The binder covers a largely helical surface of the ribonuclease VapC from Verrucomicrobiaceae, where a patch of nonpolar side chains is bordered by polar and charged ones. It is a minibinder of 71 residues. All structures and changes in binding described here are computed, not measured.

Target sequence: MNTLDSVLVDANVFIDLLRAGKDPAQTLLRRFDTTDLVTCGVVKSEVLRGVRSPVVRDKLAAFFNIMCFVDMPLSAWDETWQLAWRLDREGRVLPLTDLCIATCALRAEAAIVTNDRHFDHIPGLVVLPMD

Starting binder sequence: RRRFRRLWHRLSPETRRRVRRALREFLSSPDGDEEEFIEMFEEAIESIGDEEERELLVRLFLIFFFIFFSA

At the start, the binder's fourth helix lays F66 against target D58 and A62, I67 against target A62, F63 and I66, and F68 against target A25, Q26 and L29. Its first helix reaches target T34, T35, I66 and C68. Its second helix rests L27 beside target L29 and pairs R20 and R24 with target D33. Each design is made from the best one so far, the parent sequence, and compared with it.

With S70D, the binder ends up binding far worse in the prediction. S70, in the binder's closing loop, only grazes target V55 and K59, yet with aspartate the complex cannot be modelled reliably. Such light contacts do not explain the loss, and a nearby lysine evidently does not guarantee that an acid is welcome.

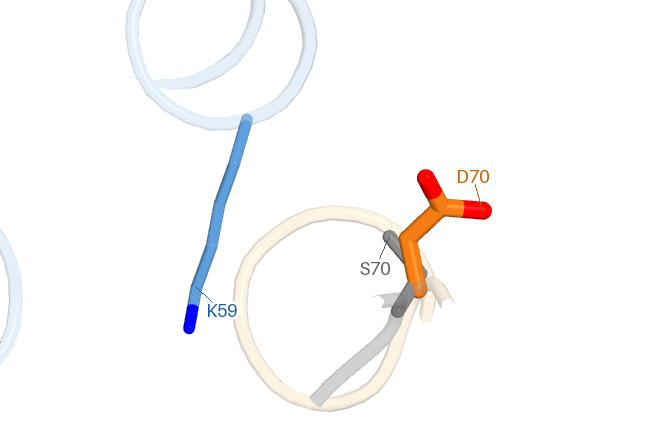
S70D is shown near target K59, with the old side chain gray, the new one orange and the target's residues blue. In every panel, a dashed line is a polar contact in that particular model; the discussion ignores those that don't recur across predictions.

F64M and F68R modify the binder together, and its predicted affinity falls sharply. In the fourth helix, F64 brushes target L29, T34 and I66, while F68 sits against target A25, Q26 and L29. The mutant has no dependable placement. A charge on this mostly nonpolar patch is a plausible cause, but the two mutations cannot be separated here.

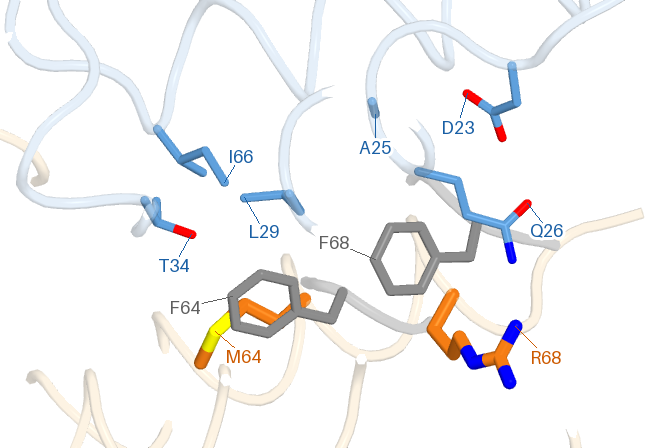
F64M and F68R are shown with target D23, A25, Q26, L29, T34 and I66.

Following S28N, the target is expected to be bound better than by the parent sequence. S28, in the binder's second helix, has no lasting contact, whereas the longer asparagine just reaches target R30. That touch is thin grounds for the gain, but N28 is carried forward.

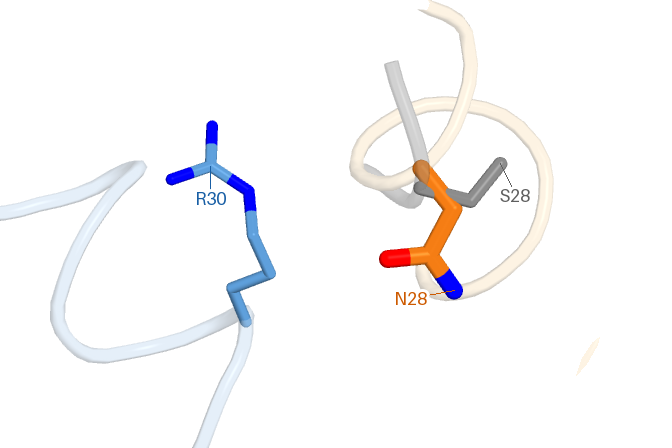
S28N is shown beside target R30.

As for F68Y, modelled binding ends up far worse. The binder's phenylalanine lies against target A25, Q26 and L29, and adding just a hydroxyl leaves the binding geometry uncertain. The site may have no room for that group, or no hydrogen-bond partner to make up for the water it sheds.

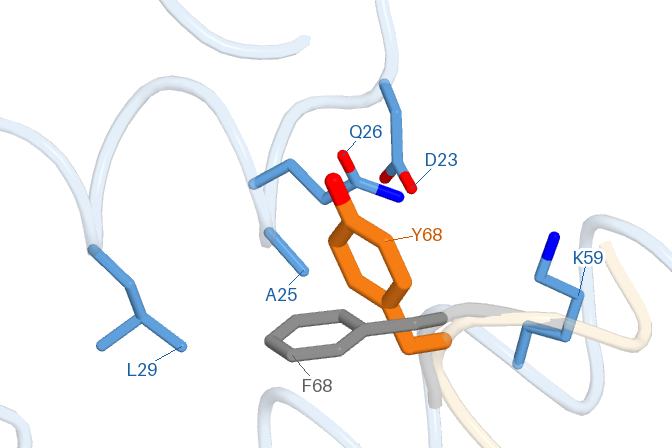
F68Y is laid onto the earlier design's pose, near target D23, A25, Q26, L29 and K59.

F4L and R5G alter the first helix, and computed affinity drops steeply. Binder F4 had rested on target T34 and I66, and R5 on target C68. Now the binder shifts, with L4 skimming target N65 and G5 bonding to it backbone to backbone. Binder H9 gains target C68, and R20 trades its hydrogen bond to target T35 for bonds to the backbone of F32 and T35. Binder W8 loses target T35, and R24 loses the backbone of target L29. The new contacts apparently cannot replace the old.

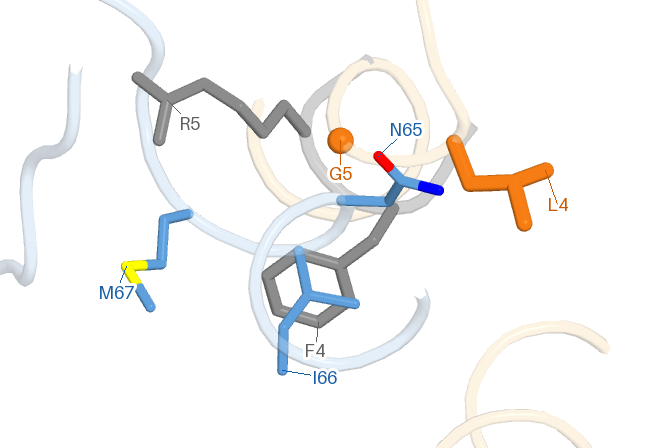
F4L and R5G are shown with the old binder laid onto the new pose, near target N65, I66 and M67.

Following I67W, the target is predicted to be bound far worse than by the parent sequence. Binder I67 nestles among target A62, F63 and I66, and no convincing complex emerges with tryptophan. Its double ring is probably too bulky for the space.

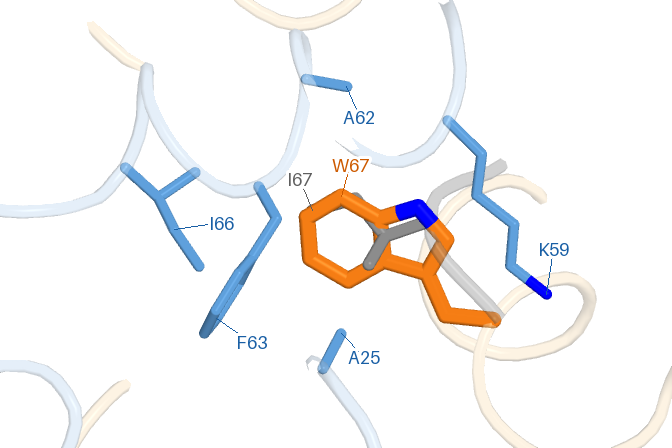
I67W is shown with target A25, K59, A62, F63 and I66.

With I67A, the binder also ends up with far worse predicted binding, and again cannot be placed with confidence. Alanine presumably leaves empty the space that isoleucine fills against target A62, F63 and I66. Failure with both a larger and a smaller residue suggests that this site selects for size and shape.

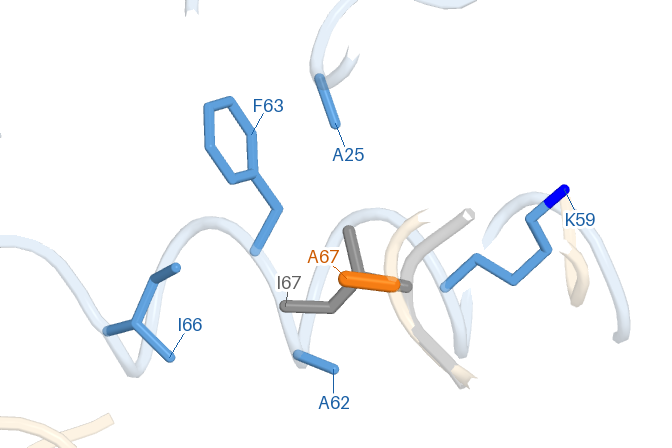
I67A is laid onto the earlier design's pose, near target A25, K59, A62, F63 and I66.

When F4L alone modifies the binder, its modelled affinity falls a long way. Leucine keeps the contact with target I66 but not T34. The binder's second helix also loses hydrogen bonds, from R20 to target T35 and from R24 to the backbone of target L29 and R30. The ring thus seems to seat more than its own helix, and losing it is costly even without R5G.

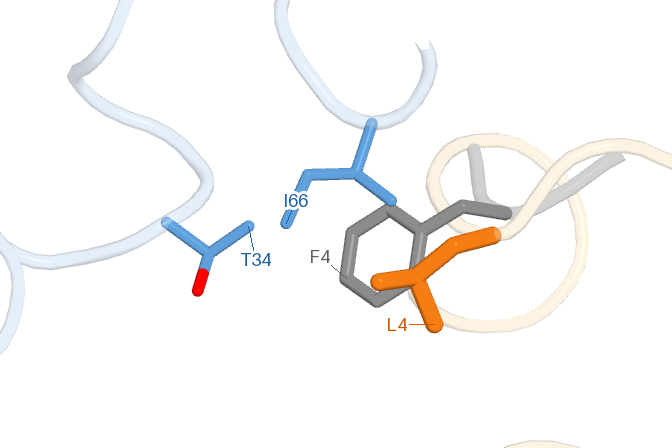
F4L is shown with target T34 and I66.

After R24D, the target is expected to be bound worse than by the parent sequence. Binder R24 forms a salt bridge with target D33 and hydrogen-bonds to the backbone of target L29 and R30. Aspartate gives these up and brings a negative charge close to D33, which probably repels it.

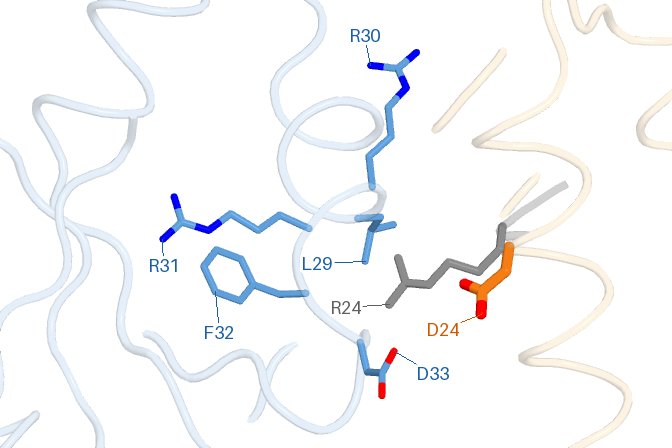
R24D is shown with target L29, R30, R31, F32 and D33.

As for I63F, predicted binding ends up far worse. I63, in the binder's fourth helix, makes only glancing contact with target I66, but phenylalanine yields no trustworthy arrangement of the complex. The ring might crowd its neighbours, though the contacts do not settle the cause.

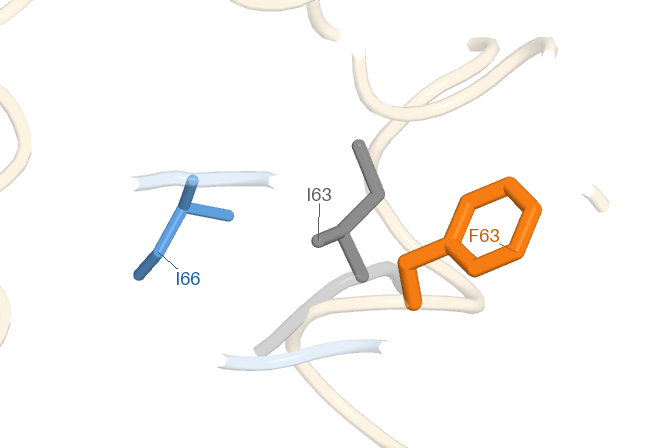
Binder mutation I63F is shown near target I66.

L27R changes the second helix, and the binder's computed affinity plunges. Leucine lies against target Q26, L29 and R30, with a backbone hydrogen bond to R30. With arginine, the binder finds no reliable position. Replacing a nonpolar contact with a positive charge beside target R30 is a likely reason.

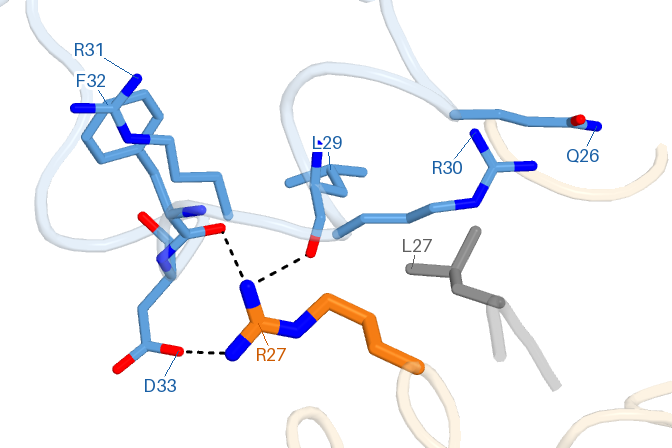
L27R is shown with target Q26, L29, R30, R31, F32 and D33.

Following L7F and R17E, the target is predicted to be bound about as well as by the parent sequence. These positions, in the binder's first and second helices, have no steady contact with the target before or after, which fits the result. Neither mutation is kept.

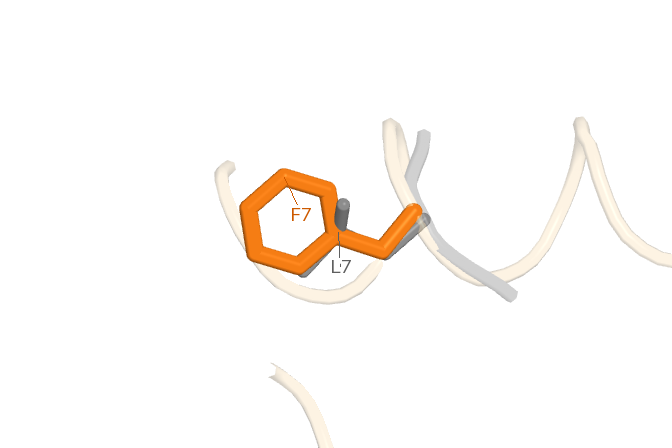
L7F is shown, with no target residue close enough to be drawn.

With V19F, the binder ends up binding better in the model. Neither residue at this second-helix position holds a contact with the target, but binder F64 now settles against target L29 and I66. The larger side chain may act indirectly, by adjusting how the binder's helices fit together. F19 joins N28 in the parent sequence.

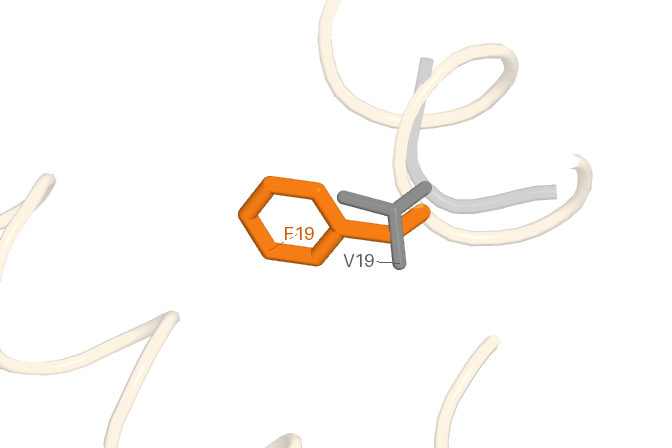
V19F is shown, with no target residue near enough to appear.

The binder is next modified through F68L, and its predicted affinity falls. Leucine still meets target A25 and Q26 and makes a backbone hydrogen bond to Q26, but it loses target L29. The penalty is milder than with tyrosine, suggesting that the site needs a nonpolar group and prefers the reach of phenylalanine.

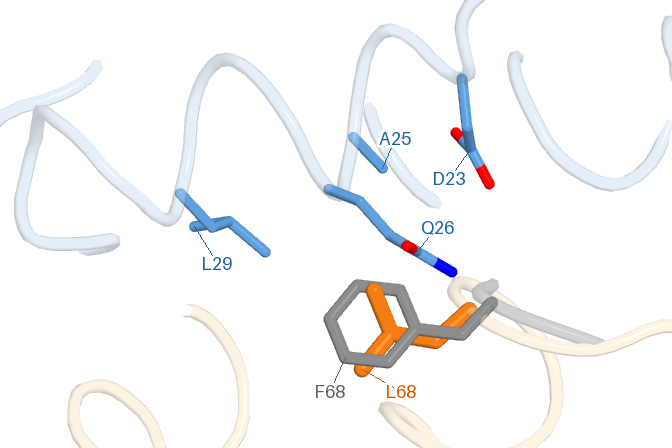
F68L is shown with target D23, A25, Q26 and L29.

Following R2N and R20K, the target is expected to be bound better than by the parent sequence. In the binder's opening loop, R2 hardly reaches target F69, whereas N2 leans on target I66 and hydrogen-bonds to the backbone of I66 and M67, a task suited to a short amide. At binder position 20, a hydrogen bond to target T35 gives way to a salt bridge with target D33. Either mutation could account for the gain, and both are kept.

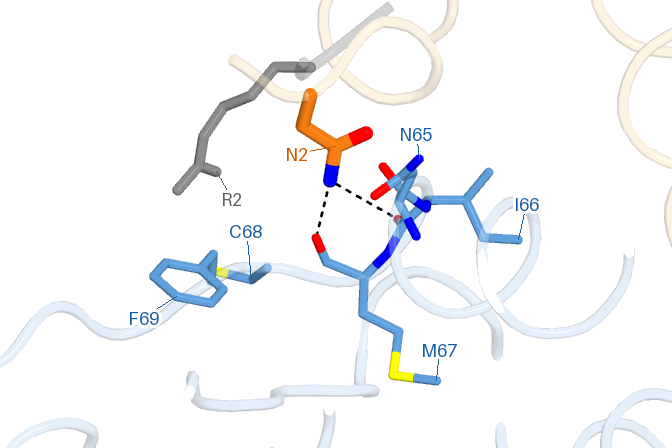
R2N is shown with target N65, I66, M67, C68 and F69.

As for R24K, modelled binding ends up about where it was. Lysine retains the hydrogen bond to the backbone of target R30, but loses the one to target L29 and the salt bridge with target D33. That bridge therefore looks dispensable here, perhaps because binder K20 also pairs with D33. The parent sequence keeps R24.

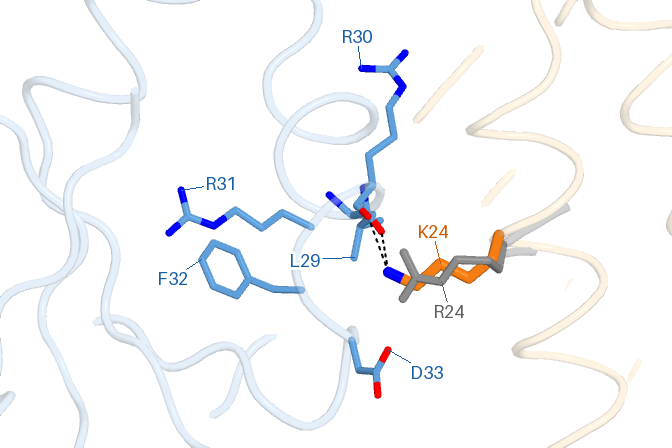
R24K is shown with target L29, R30, R31, F32 and D33.

R5A trims a side chain on the first helix, and predicted affinity holds about steady. Binder R5 by now hydrogen-bonds to the backbone of target T35. Alanine makes no lasting contact, while binder N2 picks up target N65. The arginine seems to add little overall, but R5A is not adopted.

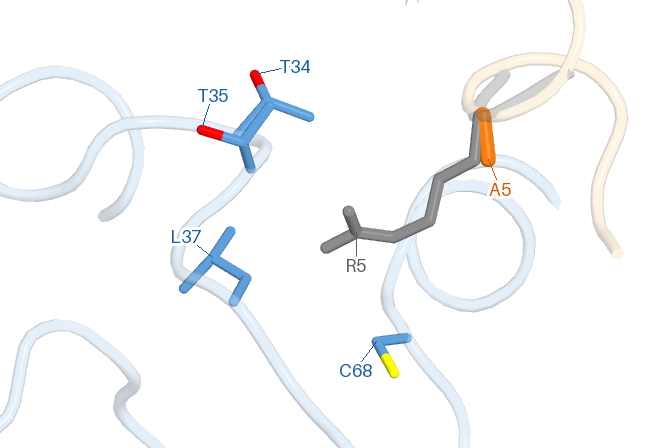
R5A is shown with target T34, T35, L37 and C68.

After F4I, the target is predicted to be bound far worse than by the parent sequence. Binder F4 spans target T34, T35 and I66, while isoleucine reaches only I66. Binder N2 stops leaning on target I66 and loses its bond to M67, and binder K20 swaps its salt bridge with target D33 for a hydrogen bond to T35. As with leucine, removing the ring appears to unsettle the surrounding contacts.

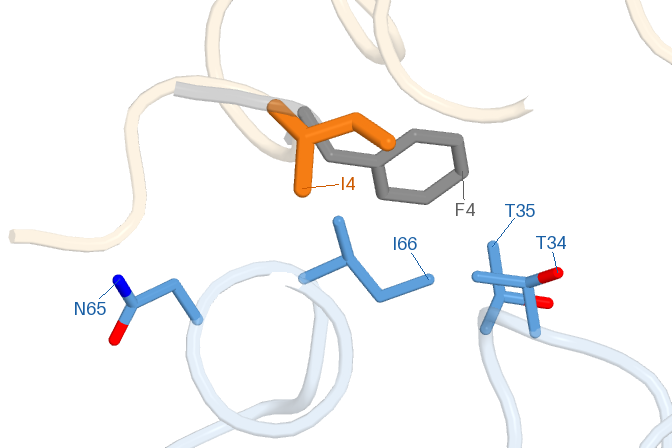
F4I is shown with target T34, T35, N65 and I66.

With R5Y, the binder ends up with better predicted binding. Tyrosine preserves the hydrogen bond to the backbone of target T35 and also rests against target T35 and C68. This added contact probably explains the gain, and Y5 is kept. A position that tolerates alanine can still have something to offer.

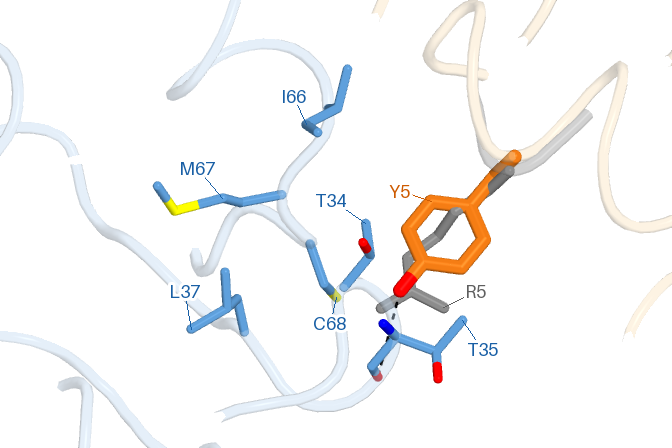
R5Y is shown with target T34, T35, L37, I66, M67 and C68.

The best design overall carries R2N, R5Y, V19F, R20K and S28N. It is predicted to bind far better than the starting binder, through a confidently modelled interface.

Final binder sequence: RNRFYRLWHRLSPETRRRFKRALREFLNSPDGDEEEFIEMFEEAIESIGDEEERELLVRLFLIFFFIFFSA

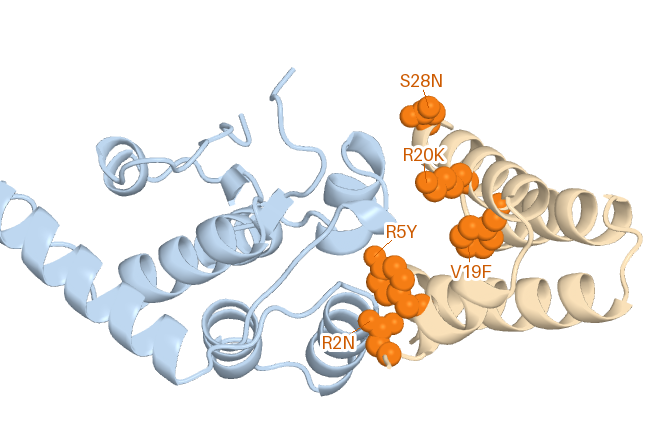
The final complex is shown with the target pale blue, the binder pale orange and the side chains that differ from the start as orange spheres.

Against this target, the predictions favor closely fitted nonpolar side chains at the heart of the interface. Binder position 4 needs phenylalanine over target T34, T35 and I66, and position 68 does best with phenylalanine over target A25, Q26 and L29. Isoleucine suits binder position 67, among target A62, F63 and I66, and leucine suits position 27, beside target L29 and R30. Binder F64 adds to this patch once F19 is present, while binder W8 and F66 make contacts that remain untested.

Around the edge, the predictions favor tyrosine at binder position 5, asparagine at 28, N2 together with K20, and positive side chains facing target D33. They argue against acids at binder positions 24 and 70, arginine at 27, phenylalanine at 63, aliphatic replacements at 4, a polar or smaller residue at 68, and a much larger or smaller one at 67.